The surface this binder covers is a largely hydrophobic patch of helices and strands, with an open strand edge along one side. It belongs to the KH type-2 domain of small ribosomal subunit protein uS3 from Ehrlichia chaffeensis.

Target sequence: LRKFIKKAFYHASISKVVIARKVDVIMVNVYSAKPGVIIGKKGADIDKVKQQIVKMINNNIELNIIEVK

Starting 93-residue minibinder: SKLSPEQREAVEGLIEIDAELEGEEVVEFSAEEFYRRFGRPLSLLKSASDYIIVIVELSKRGAIDAAAVLINVALIEFGADEVEKAVKEYESQ

In silico complex, binder last:
């Protein structure tokens, strides 16, 4: 039952996730040793995709993928 | 608009998690703690489209912390290209 998310986190080498609530923004930071796996191979603008979703849900959210090591 | 049974169950579980986060200014999960807490509801979602549908539903219900987490998880699991496709599909409906 739990293999799918665990497999994805293993592949991307994710060590932790931090959620921080600010007055007017929610920050979610994902710490990965392999941020390139998350960004994708075509070089799609990950910031563009993040902003499309943030606009769609009409909420002030900051999403970061942070390289570790 | 209409949720599959799996999507609905995921939404309900994620709303519960979101409510538990509301009293916290900062919450940190190790990868294992994140999997333990989020693994069940997220295991019900099988495509980037499932994630987008659930993200929007969570947002409509005010579960914004959970929605924000799922955006990152969708990008991790499927990559930016697949998530972008799912967003465009959702917007075309």
């Amino acid at each position: 039952l739990r293999k799918f998310i665990k497999k994805a986190f293993y592949h991307a080498s994710i060590s932790k996730v931090v959620i921080a609530r600010k007055v007017d923004v929610i920050m979610v930071n994902v710490y990965s040793a392999k941020p390139g796996v998350i960004i994708g191979k075509k070089g799609a603008d990950i910031d563009k995709v993040k902003q499309q979703i943030v606009k769609m849900i009409n909420n002030n959210i900051e999403l970061n993928i942070i390289e570790v090591k | 608009s209409k949720l599959s049974p799996e999507q609905r169950e995921a939404v309900e579980g994620l709303i519960e998690i979101d409510a538990e986060l509301e009293g916290e200014e900062v919450v940190e999960f190790s990868a294992e703690e994140f999997y333990r807490r989020f693994g069940r509801p997220l295991s019900l979602l099988k495509s980037a489209s499932d994630y987008i549908i659930v993200i929007v539903e969570l947002s409509k219900r005010g579960a914004i912390d959970a929605a924000a987490v799922l955006i990152n998880v969708a990008l991790i699991e499927f990559g930016a290209d697949e998530v972008e496709k799912a967003v465009k599909e959702y917007e075309s409906q």

The binder pairs its strand with that edge and lays helices across the patch. All structures and binding effects here are computed, and experiments would be needed to confirm them. Each design mutates the best design so far.

## Design 1

Q: What does I to R at position 64 do in binder helix 4?

A: Predicted affinity hardly moves, so isoleucine stays. Arginine keeps contact with target I26 and N59 but loses I61. Its long carbon stem may partly stand in for isoleucine.

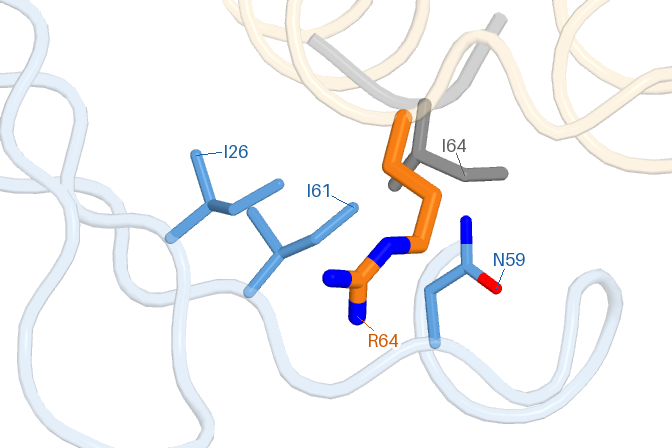
I to R at position 64 near target I26, N59 and I61, with the old side chain gray, the new orange and target residues blue. In every panel, a dashed line is a polar contact in that particular model; the text counts only contacts that most of the models share.

## Design 2

Q: Does I to L at position 76, also in helix 4, matter?

A: Predicted binding is about the same, and the mutation is dropped. Leucine still meets target I14, V30 and I38, trading F9 for S32 and I65. Either aliphatic shape seems to fit.

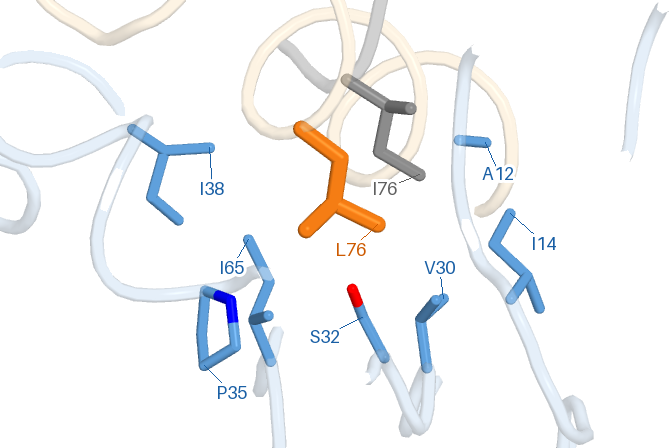
I to L at position 76, among target I14, V30 and I38.

## Design 3

Q: What about reversing a charge in helix 4, with D to R at position 65?

A: This is predicted to bind better and becomes the best design so far. Aspartate forms a salt bridge with target R21, whereas arginine lies against target I19 and I26. Nearby, binder A68 and V69 gain target V28. Covering this hydrophobic sheet may be worth more than the charge pair.

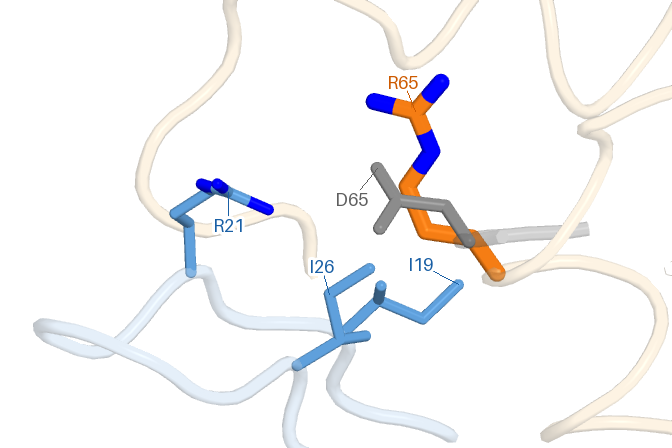
D to R at position 65, beside target I19, R21 and I26.

## Design 4

Q: How do S to A at position 43, I to Y at 76 and E to L at 84 fare together?

A: Predicted affinity falls sharply, and none is kept. Alanine mostly lets go of target F4, and leucine retains target V49 but loses the K48 salt bridge. Tyrosine sits among target F9, I14, V30 and I38, where its bulk and hydroxyl may fit poorly, though no single mutation can be blamed.

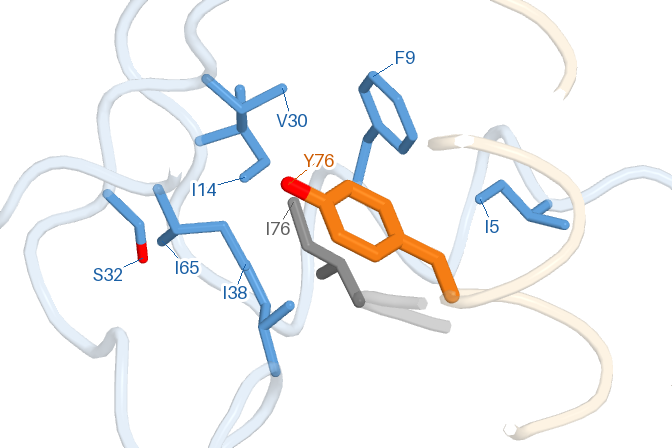
I to Y at position 76, among target F9, I14, V30 and I38.

## Design 5

Q: What follows from I to K at position 52, V to F at 56 and E to D at 77?

A: The design is a poorer predicted binder and is set aside. In helix 3, lysine gives up target I53, while phenylalanine touches I57 as well as M56. The shorter aspartate loses a hydrogen bond to target H11. Those losses may outweigh the added packing.

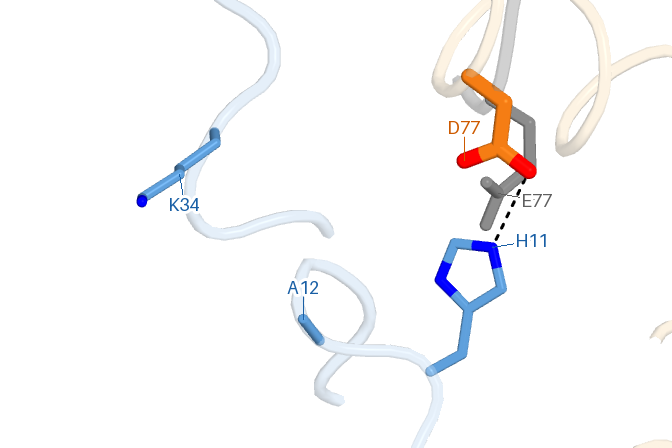
E to D at position 77, near target H11, A12 and K34.

## Design 6

Q: And Y to L at position 35, in helix 2?

A: Predicted affinity holds level, so tyrosine stays. Tyrosine touches target F9 and A12 and hydrogen-bonds to the I14 backbone, while leucine touches Y10 instead. That hydrogen bond appears dispensable.

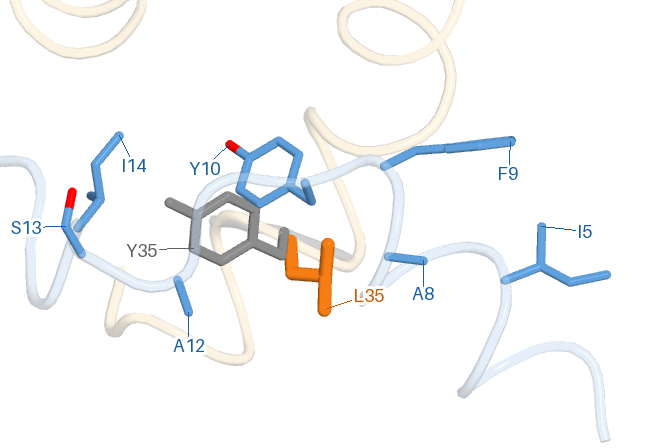
Y to L at position 35, near target F9, Y10, A12 and I14.

## Design 7

Q: What happens with L to P at position 21, I to K at 71 and E to V at 77?

A: The design is predicted to bind far worse and is discarded. It cannot be placed reliably on the target, so its contacts are unknown. Proline may disrupt helix 1, and lysine puts a charge where isoleucine meets target I53 and L63. Either could contribute.

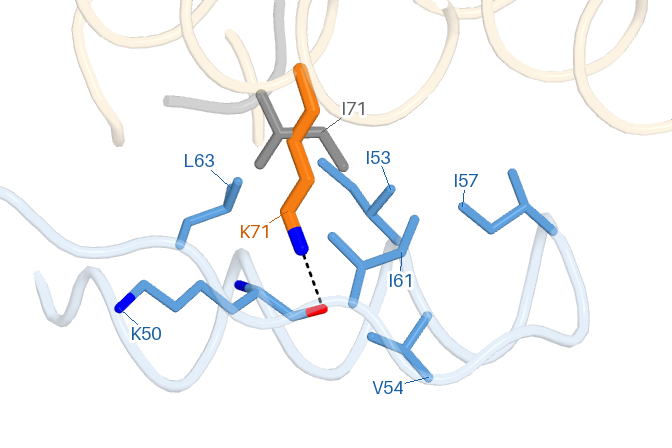
I to K at position 71, with target I53 and L63.

## Design 8

Q: Does E to R at position 16, in helix 1, change anything?

A: Predicted binding is essentially unchanged, and glutamate stays. Neither side chain makes lasting contact with the target, which probably explains the indifference.

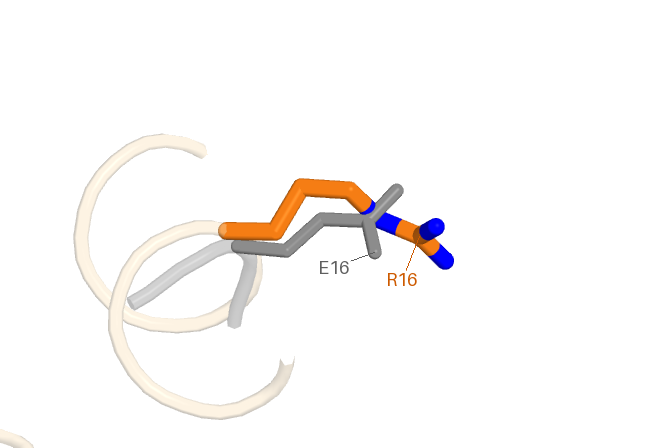
E to R at position 16, with no target residue close enough to draw.

## Design 9

Q: What comes of V to E at position 26, S to A at 43 and S to A at 59?

A: Predicted affinity is much the same, so nothing carries forward. On the binder's strand, glutamate rests against target V18 and A20, which valine only grazes. The alanines give up contact with target F4 and hydrogen bonds to I57 and N59. These effects may be small or may cancel.

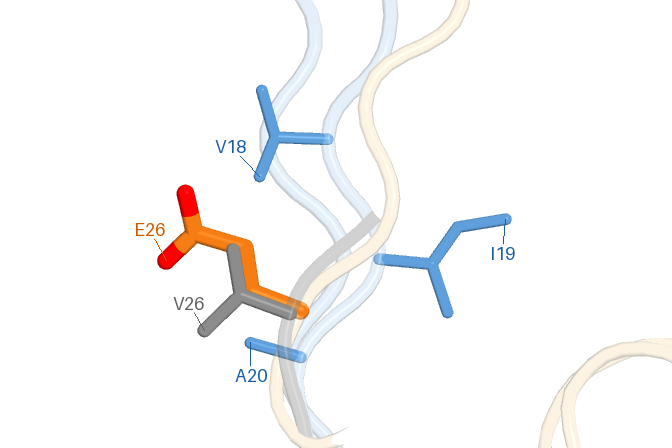
V to E at position 26, beside target V18, I19 and A20.

## Design 10

Q: How about V to E at position 26, Y to L at 35 and L to F at 75?

A: Predicted affinity rises, and all three join the best design so far. Glutamate again meets target V18 and A20, and the new leucine touches I5, K6 and F9. In helix 4, position 75 goes from touching target K50 and I65 to spanning I46, V49, K50 and I53.

A broad ring should suit that mostly hydrophobic helix face, and the other two mutations appear in earlier designs without a gain. Phenylalanine is therefore a plausible contributor, but this design does not isolate it.

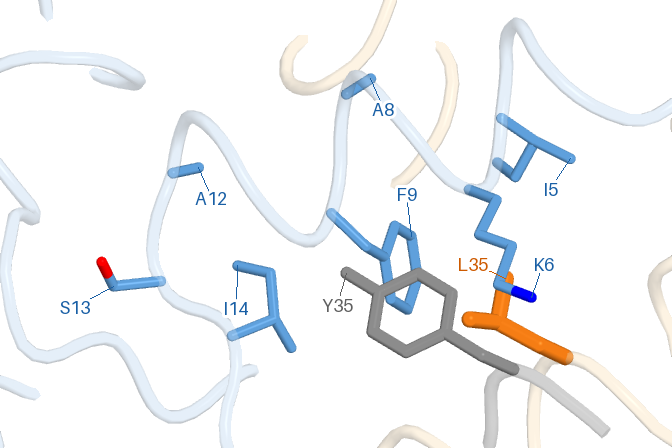
Y to L at position 35, near target I5, K6 and F9.

## Design 11

Q: What is the effect of E to A at position 91, in helix 5?

A: The design is predicted to bind about as well and is not adopted. Glutamate only brushes target Q52 and M56, so alanine probably has little to lose by falling out of reach.

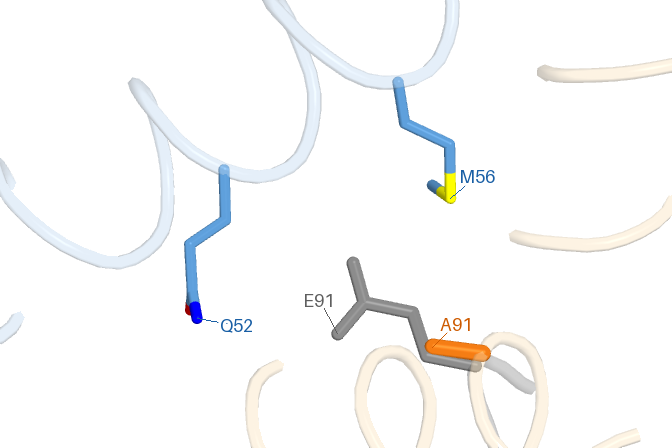
E to A at position 91, near target Q52 and M56.

## Design 12

Q: And K to N at position 88, in the same helix?

A: Predicted affinity stays put, and lysine remains. Asparagine hydrogen-bonds to target Q52, where lysine has no regular partner. Such a peripheral bond may merely replace one to water.

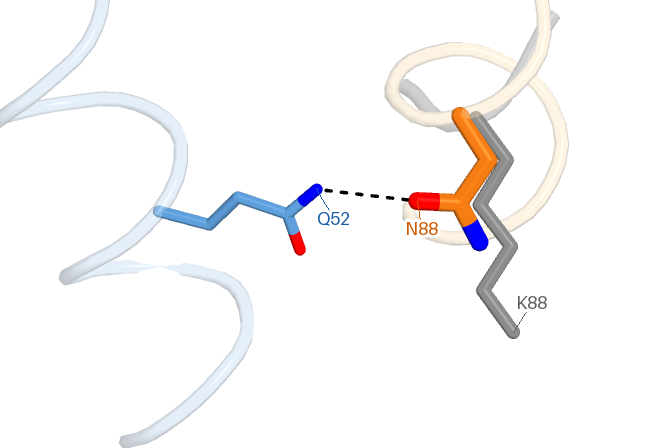
K to N at position 88, beside target Q52.

## Design 13

Q: What do G to D at position 39, R to V at 65 and V to W at 87 do?

A: They give a comparable predicted binder and are not kept. Aspartate reaches target I5. Valine keeps target I26 and loses I19, but removes a positive charge near R21. Tryptophan adds target V49 and Q52 to I53 and M56. Losses elsewhere, including binder I52 against target I53, may offset the gains.

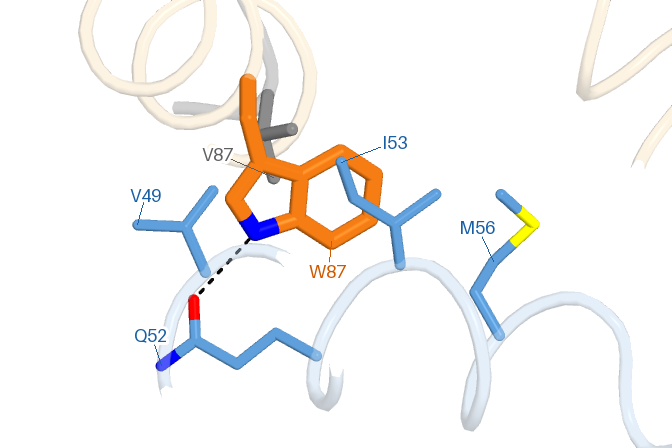
V to W at position 87, against target V49, Q52, I53 and M56.

## Design 14

Q: Where do I to Q at position 55, I to L at 71 and N to Y at 72 lead?

A: Predicted affinity falls, and all three are dropped. Glutamine keeps target I57, while leucine trades L63 for I57. Tyrosine covers more of the target's sheet, moving a backbone hydrogen bond from V28 to N64. Meanwhile binder I52 loses its packing and S59 its hydrogen bonds, suggesting that the combination unseats helix 3.

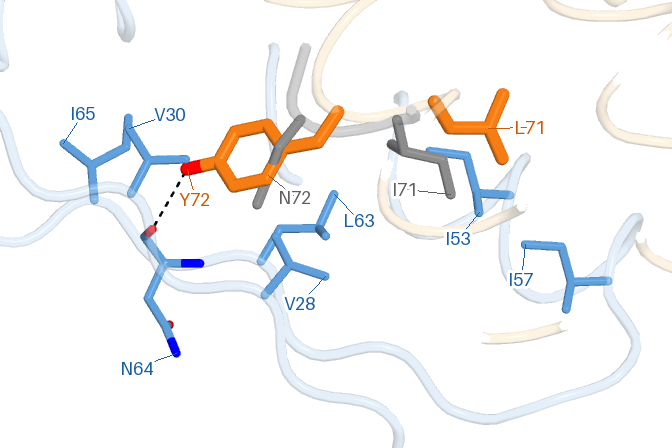
N to Y at position 72 and I to L at 71, near target V28, V30, I53 and L63.

## Design 15

Q: What results from E to H at position 24, F to D at 38 and F to G at 75?

A: This is a far poorer predicted binder and goes no further. Loop position 24 has no stable target contact either way, and position 38 loses only a glancing one with target I19. Glycine removes the ring covering target I46, V49, K50 and I53 and may loosen helix 4, a likely but unisolated cause.

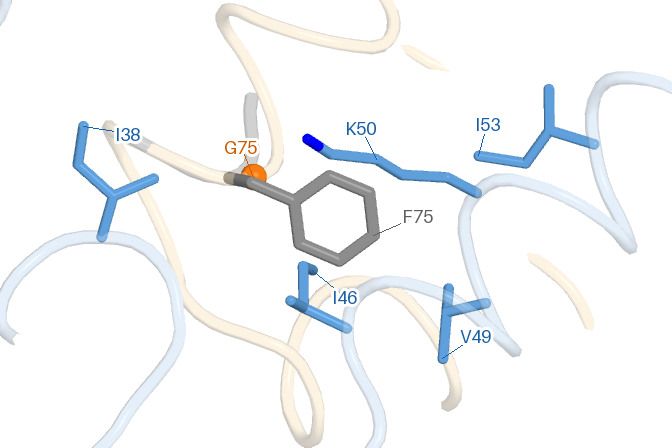
F to G at position 75, facing target I46, V49, K50 and I53.

## Design 16

Q: What does S to A at position 59, in helix 3, do alone?

A: Predicted binding barely shifts, and serine stays. Alanine still touches target I57 but cannot hydrogen-bond to its backbone or to N59. Those bonds seem to add little.

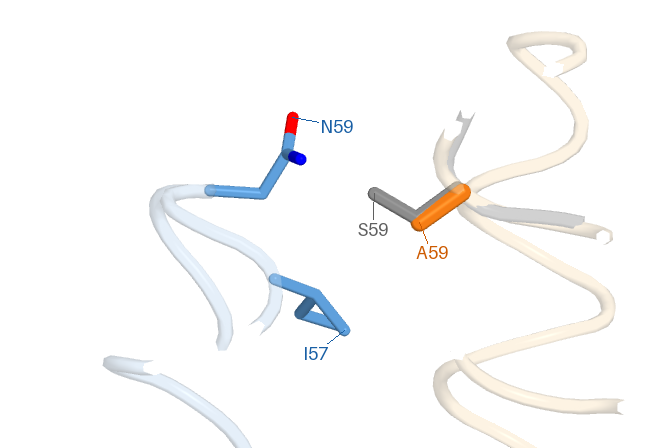
S to A at position 59, beside target I57 and N59.

## Design 17

Q: How do F to E at position 34, R to E at 65 and E to D at 91 play out?

A: Predicted affinity falls steeply, so none is retained. Binder E65 gains a salt bridge with target R21 but leaves I19, and position 91 remains marginal. Binder E34 still lies against target F9 and V17. Burying a charge in place of that ring may be the main cost, though the effects cannot be separated.

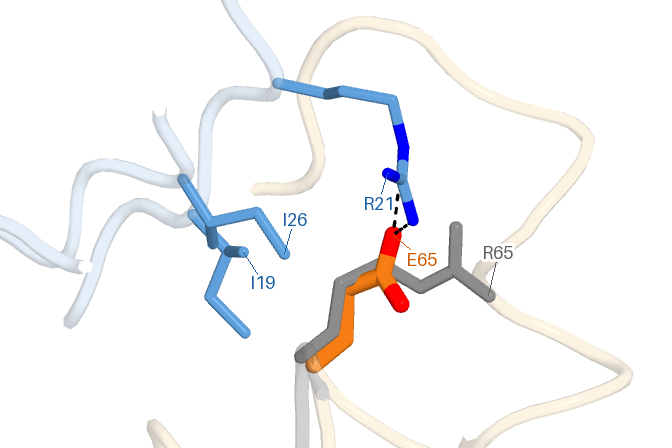
R to E at position 65, beside target I19, R21 and I26.

## Design 18

Q: What about V to T at position 56, S to E at 59 and I to L at 76?

A: The combination is predicted to bind worse and is left behind. Threonine keeps target M56, glutamate loses serine's hydrogen bonds, and leucine loses target A8 and V30. Since this leucine and the loss of those bonds are each tolerated earlier, added polarity against target M56 and I57 is a reasonable suspect.

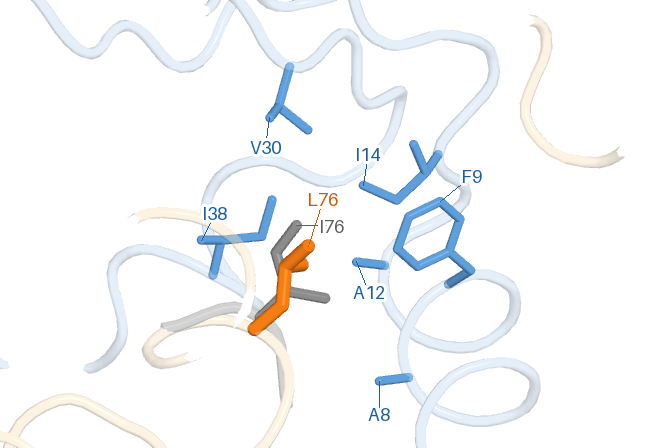
I to L at position 76, among target A8, F9, I14, V30 and I38.

## What this target wants

The overall best is design 10, predicted to bind far better than the start, with a confidently modelled interface. It carries V to E at position 26, Y to L at 35, D to R at 65 and L to F at 75.

Final sequence: SKLSPEQREAVEGLIEIDAELEGEEEVEFSAEEFLRRFGRPLSLLKSASDYIIVIVELSKRGAIRAAAVLINVAFIEFGADEVEKAVKEYESQ

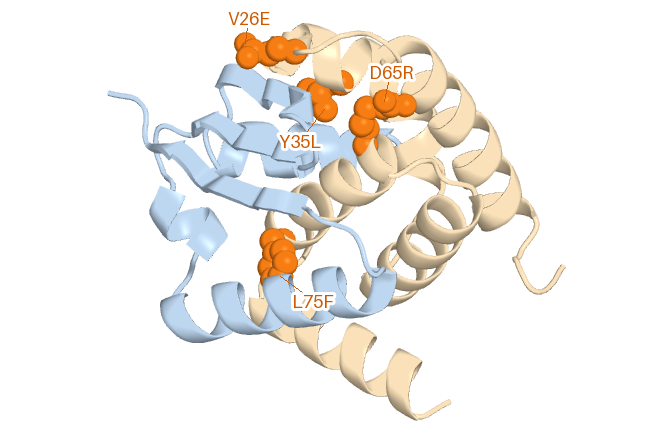
The final complex, with the target pale blue, the binder pale orange and the mutated side chains as orange spheres.

The predictions favor a paired strand beside a broad hydrophobic core. Binder residues 25, 27, 29 and 31 make backbone hydrogen bonds with target R21, I19, V17 and S15. Helix 4 supplies much of the core: isoleucine at 71 against target I53 and L63, phenylalanine at 75 against the target helix from I46 to I53, and an aliphatic side chain at 76 near target I14 and V30. Binder F34 and L35 cover target F9, while nonpolar residues at 52 and 56 meet target I53 and M56. At 65, packing on the sheet appears preferable to a salt bridge.

Extra hydrogen bonds at the rim bring little predicted benefit. The changes to avoid, each seen only in combinations, are charges at 34, 52 or 71, glycine at 75, tyrosine at 72 or 76, and proline in helix 1.